Mutating a nanobody against 6-carboxy-5,6,7,8-tetrahydropterin synthase

A phenylalanine on a loop of the target, its ring met by side chains from two nanobody loops, was the landmark of this site. The target was 6-carboxy-5,6,7,8-tetrahydropterin synthase, and the binder was a nanobody of 122 residues. All structures and binding effects here were computed, and would need confirming by experiment.

The target sequence was: MICLKEFDFDAAHFLPNYNGKCEHLHGHTYKLVVKVEGTPDHEGMVLDFVRFKNLVKELVVSKLDHAFINDILPQPSAENIAVWVWQQLETPLHGPNYHLFEVEVWETKTSGIIYRGETC

The starting nanobody was: EVQLQASGGGLVQAGGSLRLSCAASGSTDKIKLTAWYRQSPGKERELVAKSFRTYRKYADSVKGRFTISNDAAKNTVDLQMNSLKPEDTAVYYCNAQVLDSSSSSLRVYEVWGQGTQVTVSS

Structure prediction before any mutation:
């Protein structure tokens, strides 16, 4: 069973050593989708949505929203942002009946990265 | 508001040196990247050097000769130009890329200083 939450944040970045538009400071309204897989517990929930929201807001959204992402990541592509989000959330979103399943980072309505914790 | 004032241009003989300075004023804490550009007659404006924290990027034509540096205490970004060549003759512009996150909407914009002429005689 998949439990999910969506978040929006505004942030700016540039991609060092690339030619073209990404070389300049550029802003996006990102969409973040976080998916937790598990089975319902004694209360009939995979994960309480209020707790889920508060964890993601505290550990990820509060740090990225209105941020210059280059202060956090030296190469802040959507791919690297997704991996960073996974690293912040993997342990906090792990419990007896659930685990982190997927992170999605969308730079636009049509351009996004889906990351499921694959190792290099 | 961020404002930039460039200075230090002039006439120099080939092989000589000049130091350009760009003074920033206003909301300088919002500046995220600084750069120097140049424009020769009949050519497009081109990047000379870009700076962000320890990251530096230089045009191939100036690598090893030009150095960009920041002085946070003075709110300046300088361009040290050594081993100058006649082809370095141009109007030089400083640039800042600014992130304004004080409103509900995130705003990204560029600010340009006025140009300073560098002329390298043979």
């Amino acid at each position: 069973m998949i439990c999910l939450k969506e978040f929006d944040f505004d942030a700016a970045h540039f991609l060092p050593n690339y030619n073209g538009k990404c070389e300049h400071l550029h802003g996006h309204t990102y969409k973040l989708v976080v998916k937790v897989e598990g089975t319902p517990d004694h209360e009939g929930m995979v994960l309480d949505f209020v707790r889920f929201k508060n964890l993601v807001k505290e550990l990820v959204v509060s740090k990225l929203d209105h941020a210059f992402i280059n202060d956090i990541l030296p190469q802040p592509s959507a791919e690297n942002i997704a991996v960073w989000v996974w690293q912040q959330l993997e342990t906090p979103l792990h419990g007896p009946n659930y685990h982190l399943f997927e992170v999605e980072v969308w730079e636009t309505k049509t351009s996004g990265i889906i990351y499921r914790g694959e190792t290099c | 508001e961020v404002q930039l004032q460039a200075s230090g241009g002039g006439l120099v003989q080939a092989g000589g040196s000049l130091r350009l300075s760009c003074a920033a004023s206003g909301s300088t804490d919002k500046i995220k990247l600084t750069a120097w550009y140049r424009q020769s007659p009949g050519k497009e404006r081109e990047l000379v050097a870009k700076s962000f924290r320890t990251y530096r990027k230089y045009a191939d034509s100036v690598k090893g000769r030009f150095t960009i540096s920041n002085d946070a205490a003075k709110n300046t970004v300088d361009l040290q130009m050594n081993s100058l060549k006649p082809e370095d003759t141009a109007v030089y512009y400083c640039n800042a890329q600014v992130l304004d996150s004080s409103s509900s909407s995130l705003r990204v914009y560029e600010v340009w200083g006025q140009g300073t002429q560098v002329t390298v005689s043979s």

Residues were numbered sequentially along each chain, with no antibody scheme, which made our landmark the target's Phe14. Every mutation was in the binder, and each trial was built on and compared with the best design so far, which I will call the reference.

Trial 1. We began with S101L in CDR3, where the serine rested against the target's His66. The predicted outcome was a gain of affinity, and this became the reference. Leucine kept His66 and reached Ala67, so its larger nonpolar surface probably covered that target loop better. In CDR2, Phe52 also gained contact with the target's Pro16, and Arg53 with its Asn70.

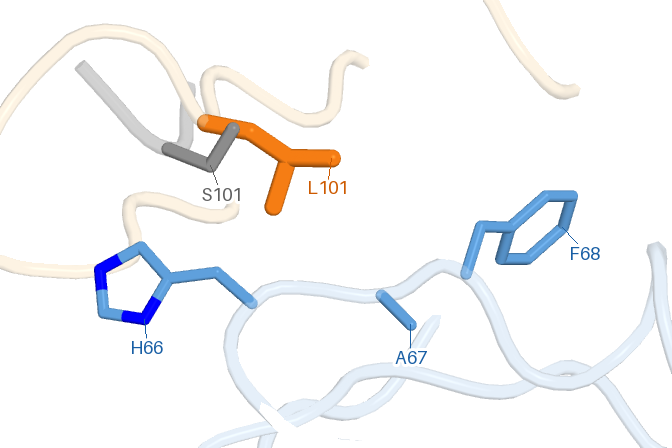
S101L is shown with the old side chain in gray, the new one in orange, and target residues His66, Ala67 and Phe68 in blue. In every panel, a dashed line is a polar contact in that particular model; some don't hold up in repeat predictions, and the text doesn't count them.

Trial 2. F52M/L101H changed that leucine together with Phe52, whose ring lay against the target's Phe14, Pro16, Phe68 and Asn70. The variant was predicted to be a far worse binder than the reference, and was dropped. Methionine lost Pro16 and histidine lost Ala67. Removing a ring from between two target phenylalanines could have been costly, but so could making position 101 more polar.

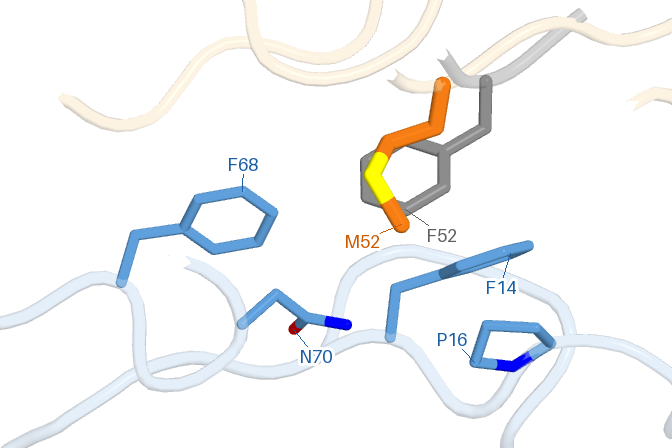
F52M is shown with target residues Phe14, Pro16, Phe68 and Asn70.

Trial 3. Both mutations in Q97S/L106F fell in CDR3. Gln97 touched the target's His24 and Leu25 and hydrogen-bonded to the Leu25 backbone, while Leu106 lay along the target strand from Asp10 to Ala12. The pair was predicted to weaken binding, so the reference stood. Serine, presumably too short, kept only its packing against Leu25. Phenylalanine added the target's Gly27 and His66, but the CDR2 contacts gained in the first trial disappeared.

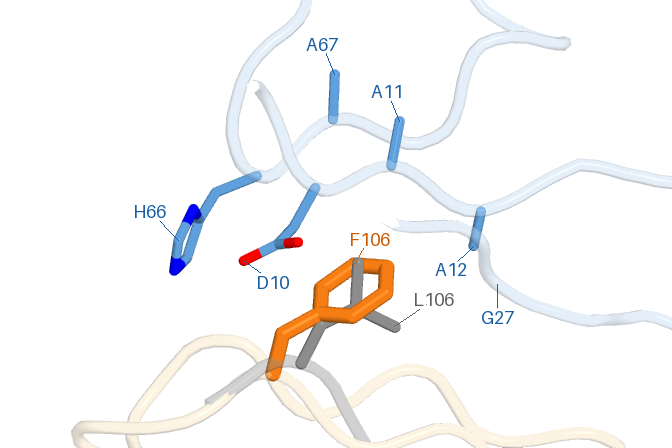
L106F is shown with target residues Asp10, Ala11, Ala12, Gly27 and His66.

Trial 4. L101I/L106Y replaced two CDR3 leucines, one against the target's His66 and Ala67, the other along Asp10 to Ala12. The result was modelled as a much looser binder and was set aside. Isoleucine kept the same partners, whereas tyrosine left Ala11 and Ala12 and touched Asp10 and Gly27. CDR2 also lost some packing. A bulky, polar-tipped ring may have suited the small alanines poorly, although isoleucine's different branching could have contributed.

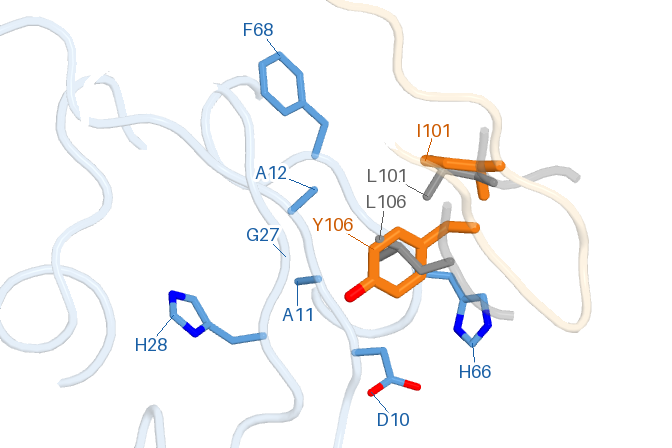
L101I/L106Y is shown with target residues including Asp10, Ala11, Ala12, Gly27 and His66.

Trial 5. F52I/Q97L/L99M altered the ring at 52, the glutamine bonded to the target's Leu25 backbone, and CDR3's Leu99, which nestled against the target's Ala12 and Phe68. This sequence was predicted to bind far more loosely and was discarded. The nanobody could not be placed reliably, so there were no new contacts to explain the loss. Chemically, it had given up both an aromatic ring and a hydrogen-bonding side chain.

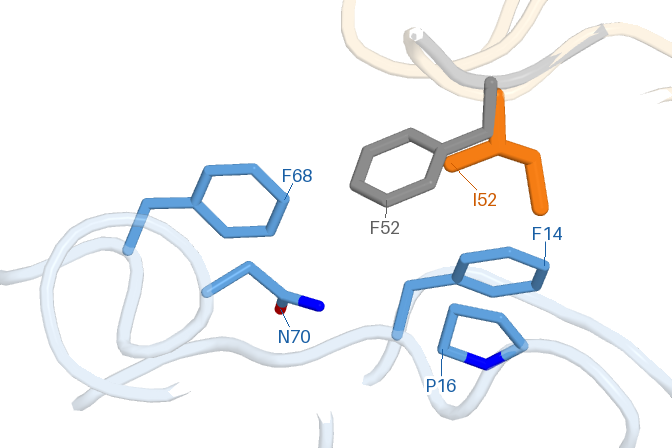
F52I, laid onto the earlier design's pose, is shown with target residues Phe14, Pro16, Phe68 and Asn70.

Trial 6. L33I/S104E paired a CDR1 leucine, which touched the target's Phe14 and Leu25, with a CDR3 serine whose backbone hydrogen-bonded to the target's His66. With both mutations included, the binder was expected to outbind the reference, and it took over that role. Both new residues kept the old partners, so the contacts did not explain the gain. Isoleucine may simply have fitted the hydrophobic patch more snugly.

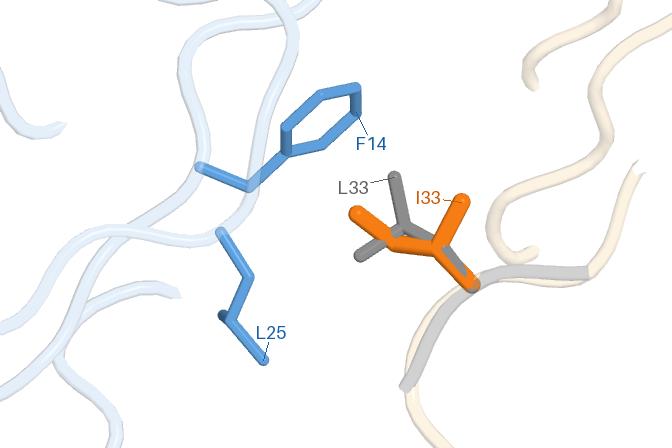
L33I is shown with target residues Phe14 and Leu25.

Trial 7. Next came R53K/Q97E/L101S. Arg53 formed a salt bridge with the target's Asp71, leaned on Asn70 and hydrogen-bonded to its backbone. Gln97 met the target's His24 and Leu25, and Leu101 its His66 and Ala67. The prediction was a loss of affinity, and nothing was kept. Lysine held both polar links but lost the Asn70 packing, glutamate added a hydrogen bond to His24, and serine gave up Ala67. Undoing the first trial's mutation plausibly accounted for some of the loss.

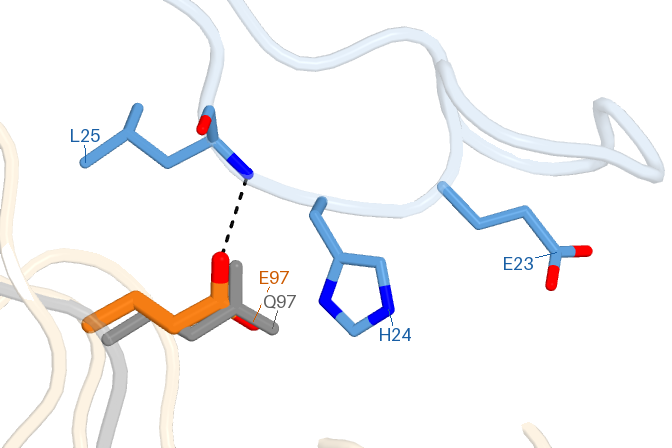
Q97E is shown with target residues Glu23, His24 and Leu25.

Trial 8. R53L changed only the arginine that engaged the target's Asn70 and Asp71. This variant was computed to be a worse binder than the reference, which stayed in place. Leucine found no lasting contact with the target. This polar, acidic spot apparently called for a long, positively charged side chain.

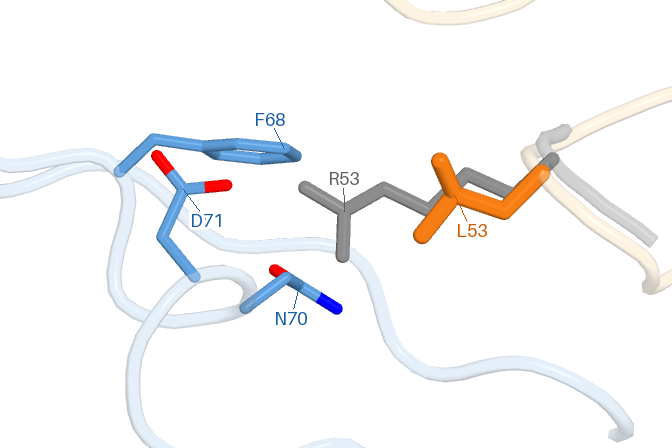
R53L is shown with target residues Phe68, Asn70 and Asp71.

Trial 9. F52H/K57N stayed within CDR2, where Phe52 now touched the target's Phe14, Phe68 and Asn70, and Lys57 made a salt bridge with its Glu23. The mutations were predicted to weaken binding greatly and were dropped. Histidine lost Asn70, as did the neighbouring Arg53. Asparagine lost the salt bridge and only grazed the target loop around Gly20. Either the more polar ring or the missing charge could have been responsible.

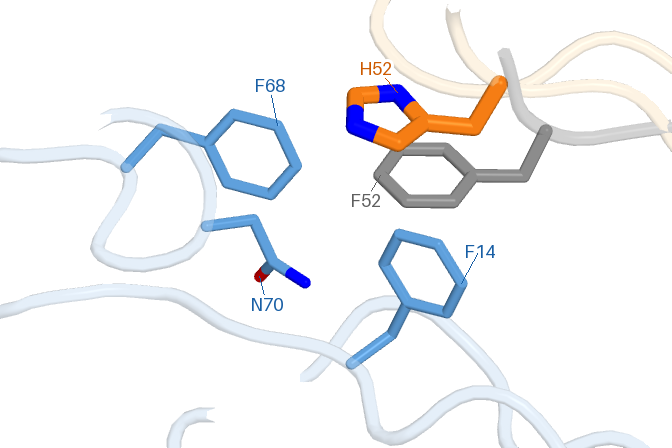
F52H is shown with target residues Phe14, Phe68 and Asn70.

Trial 10. K57R, on its own, replaced the lysine paired with the target's Glu23. The resulting binder was modelled as about as tight as the reference, so lysine stayed. Arginine preserved the salt bridge and added packing against the target's Gly20 and Glu23. The charge seemed to be what counted, since the extra contacts brought no clear benefit.

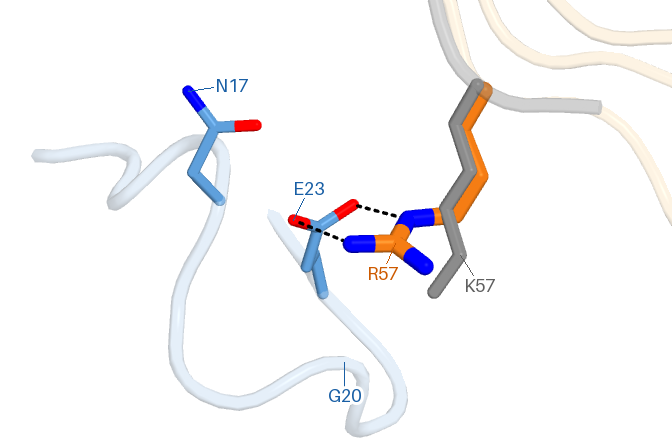
K57R is shown with target residues Asn17, Gly20 and Glu23.

Trial 11. L99F/E104D/E110L changed three CDR3 residues. Leu99 sat against the target's Ala12 and Phe68, the Glu104 backbone bonded to its His66, and Glu110 just brushed its His24. The sequence was predicted to bind much more loosely and went no further. No trustworthy bound arrangement emerged. Phenylalanine might have crowded the space that leucine filled, but the other mutations could not be excluded.

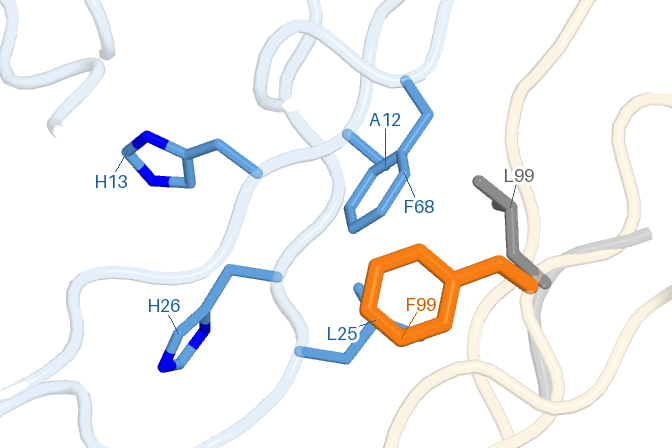
L99F, laid onto the earlier design's pose, is shown with target residues Ala12, His13, Leu25, His26 and Phe68.

Trial 12. L99N/S103F/S105T changed the same leucine and two CDR3 serines that only skimmed the target's His66. With these included, the binder was expected to fall far short of the reference, which was retained. Again its position on the target was uncertain. A polar amide would probably have been ill suited beside the target's Ala12 and Phe68, though that mutation was not tested alone.

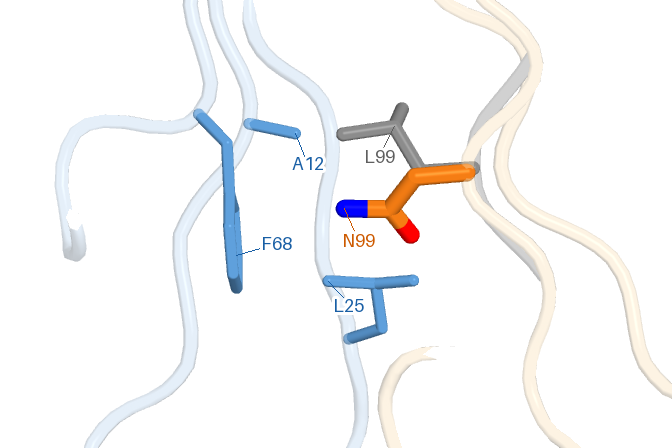
L99N, laid onto the earlier design's pose, is shown with target residues Ala12, Leu25 and Phe68.

Trial 13. I33L/F52V/S103R changed two residues that shared the target's Phe14, along with the serine near its His66. The predicted outcome was a large loss of affinity, and the set was rejected. Leu33 lost the target's Leu25, and Val52 lost its Phe68 and Asn70. The Arg103 backbone bonded to His66, and the binder's Lys50 gained a salt bridge to the target's Glu23, but such additions apparently could not offset the thinner hydrophobic packing.

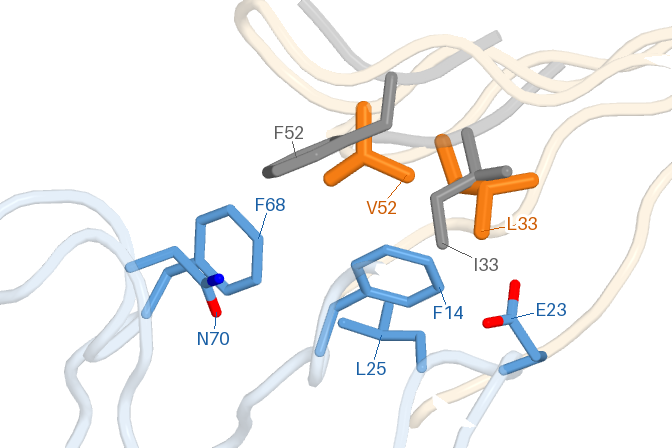
I33L/F52V is shown with target residues Phe14, Glu23, Leu25, Phe68 and Asn70.

Trial 14. Q97E/S103R/V108I lay wholly in CDR3. Gln97 met the target's His24 and Leu25, Ser103 hardly reached its His66, and Val108 touched its Leu25. The variant was predicted to be a better binder and became the reference. Glutamate added a hydrogen bond to His24 while keeping the one to the Leu25 backbone, and Ile108 extended to the target's His26. The backbones of Arg103 and Leu101 bonded to His66, and Leu106 traded the target's Ala12 for His66. Any of these might have helped. Notably, Q97E and S103R had each appeared in a losing combination.

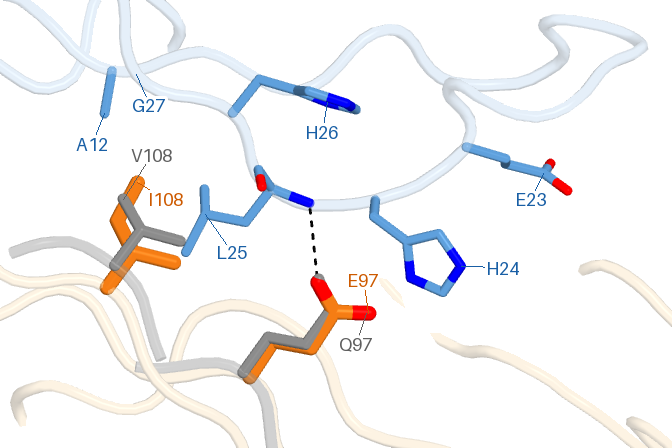
Q97E/V108I is shown with target residues including His24, Leu25 and His26.

Trial 15. K50H/Y55N/L99F involved both CDR2 and CDR3. Lys50 hydrogen-bonded to the backbone of the target's Glu23. Tyr55 covered the target's Phe14, Pro16 and Asn17 and bonded to Glu23 and the Asn17 backbone, while Leu99 still met its Ala12 and Phe68. The mutations were predicted to weaken binding severely, and none was kept. There was no dependable complex to inspect. That had happened with every variant lacking Leu99, which suggested an anchoring role, although other mutations were always present.

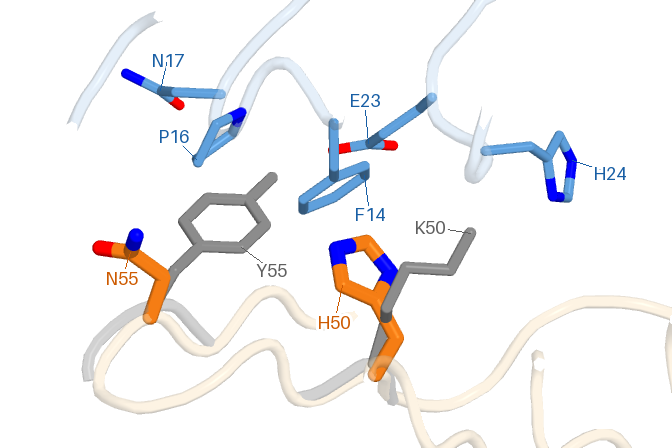
K50H/Y55N, laid onto the earlier design's pose, is shown with target residues Phe14, Pro16, Asn17, Glu23 and His24.

Trial 16. E104S restored the original serine where glutamate by now made only glancing contact with the target's His66. The result was modelled as about as tight a binder as the reference, so Glu104 remained. Serine touched His66 just as lightly. This side chain seemed to matter little, hinting that L33I had supplied the gain in trial 6, though the surrounding sequence had since changed.

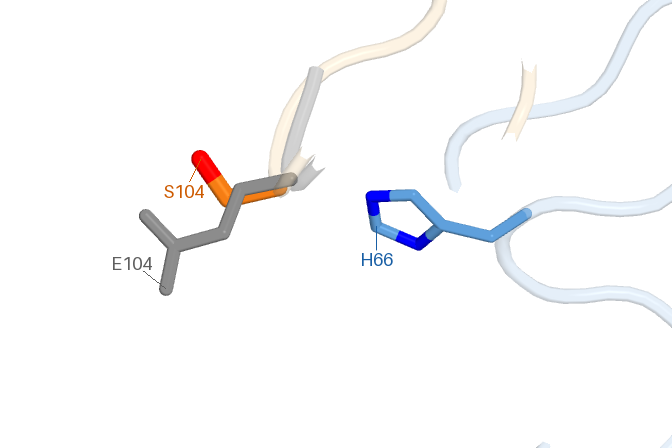
E104S is shown with target residue His66.

Trial 17. Y55L/E97Y replaced the CDR2 tyrosine spanning the target's Phe14, Pro16, Asn17 and Glu23, and the CDR3 glutamate bonded to its His24 and Leu25. The sequence was predicted to bind far more loosely and was not adopted. Leu55 kept only Pro16, while Tyr97 still bonded to His24 but lost the bond to the Leu25 backbone. Leucine probably could not replace both a broad ring and a hydroxyl, though either mutation may have hurt.

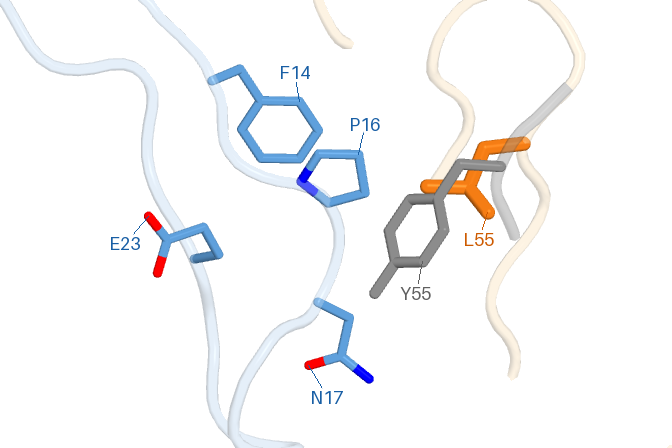
Y55L is shown with target residues Phe14, Pro16, Asn17 and Glu23.

The best design overall came from trial 14 and carried L33I/Q97E/S101L/S103R/S104E/V108I. It was predicted to bind far better than the start, with a confidently modelled interface.

Its sequence was: EVQLQASGGGLVQAGGSLRLSCAASGSTDKIKITAWYRQSPGKERELVAKSFRTYRKYADSVKGRFTISNDAAKNTVDLQMNSLKPEDTAVYYCNAEVLDLSRESLRIYEVWGQGTQVTVSS

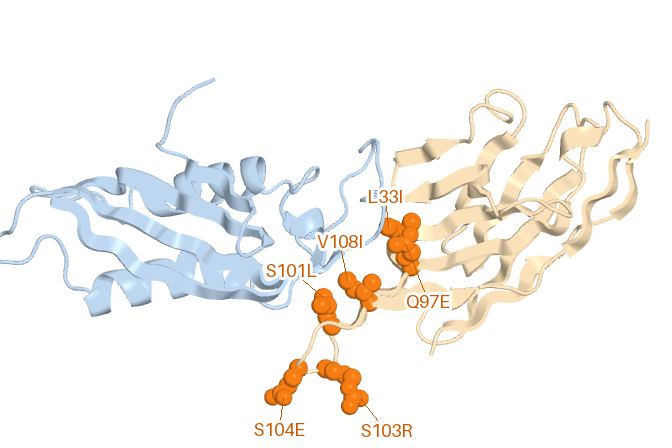
The whole final complex is shown with the target in pale blue, the binder in pale orange, and side chains that differ from the start as orange spheres.

So what did this target want from a binder? The predictions favored a hydrophobic centre over the target's Phe14, Leu25 and Phe68, with the binder's Phe52 and Tyr55 supplying aromatic rings and Ile33, Leu99 and Ile108 supplying aliphatic packing. They also favored leucine at 101, against the target's His66 and Ala67, and at 106, along its Asp10 and Ala11.

Around that centre, they favored positive charges at binder positions 53 and 57, facing the target's Asp71 and Glu23, and a glutamate or glutamine at 97 able to reach its Leu25 backbone. Position 103 bonded through its backbone, and 104 accepted either serine or glutamate.

The changes to avoid, by these predictions, were smaller or more polar replacements at 52 and 55, any of the replacements tried for Leu99, aromatic rings at 106, and loss of either salt bridge. Most of those warnings came from combined mutations, so the most direct evidence was for leucine over serine at 101 and arginine over leucine at 53.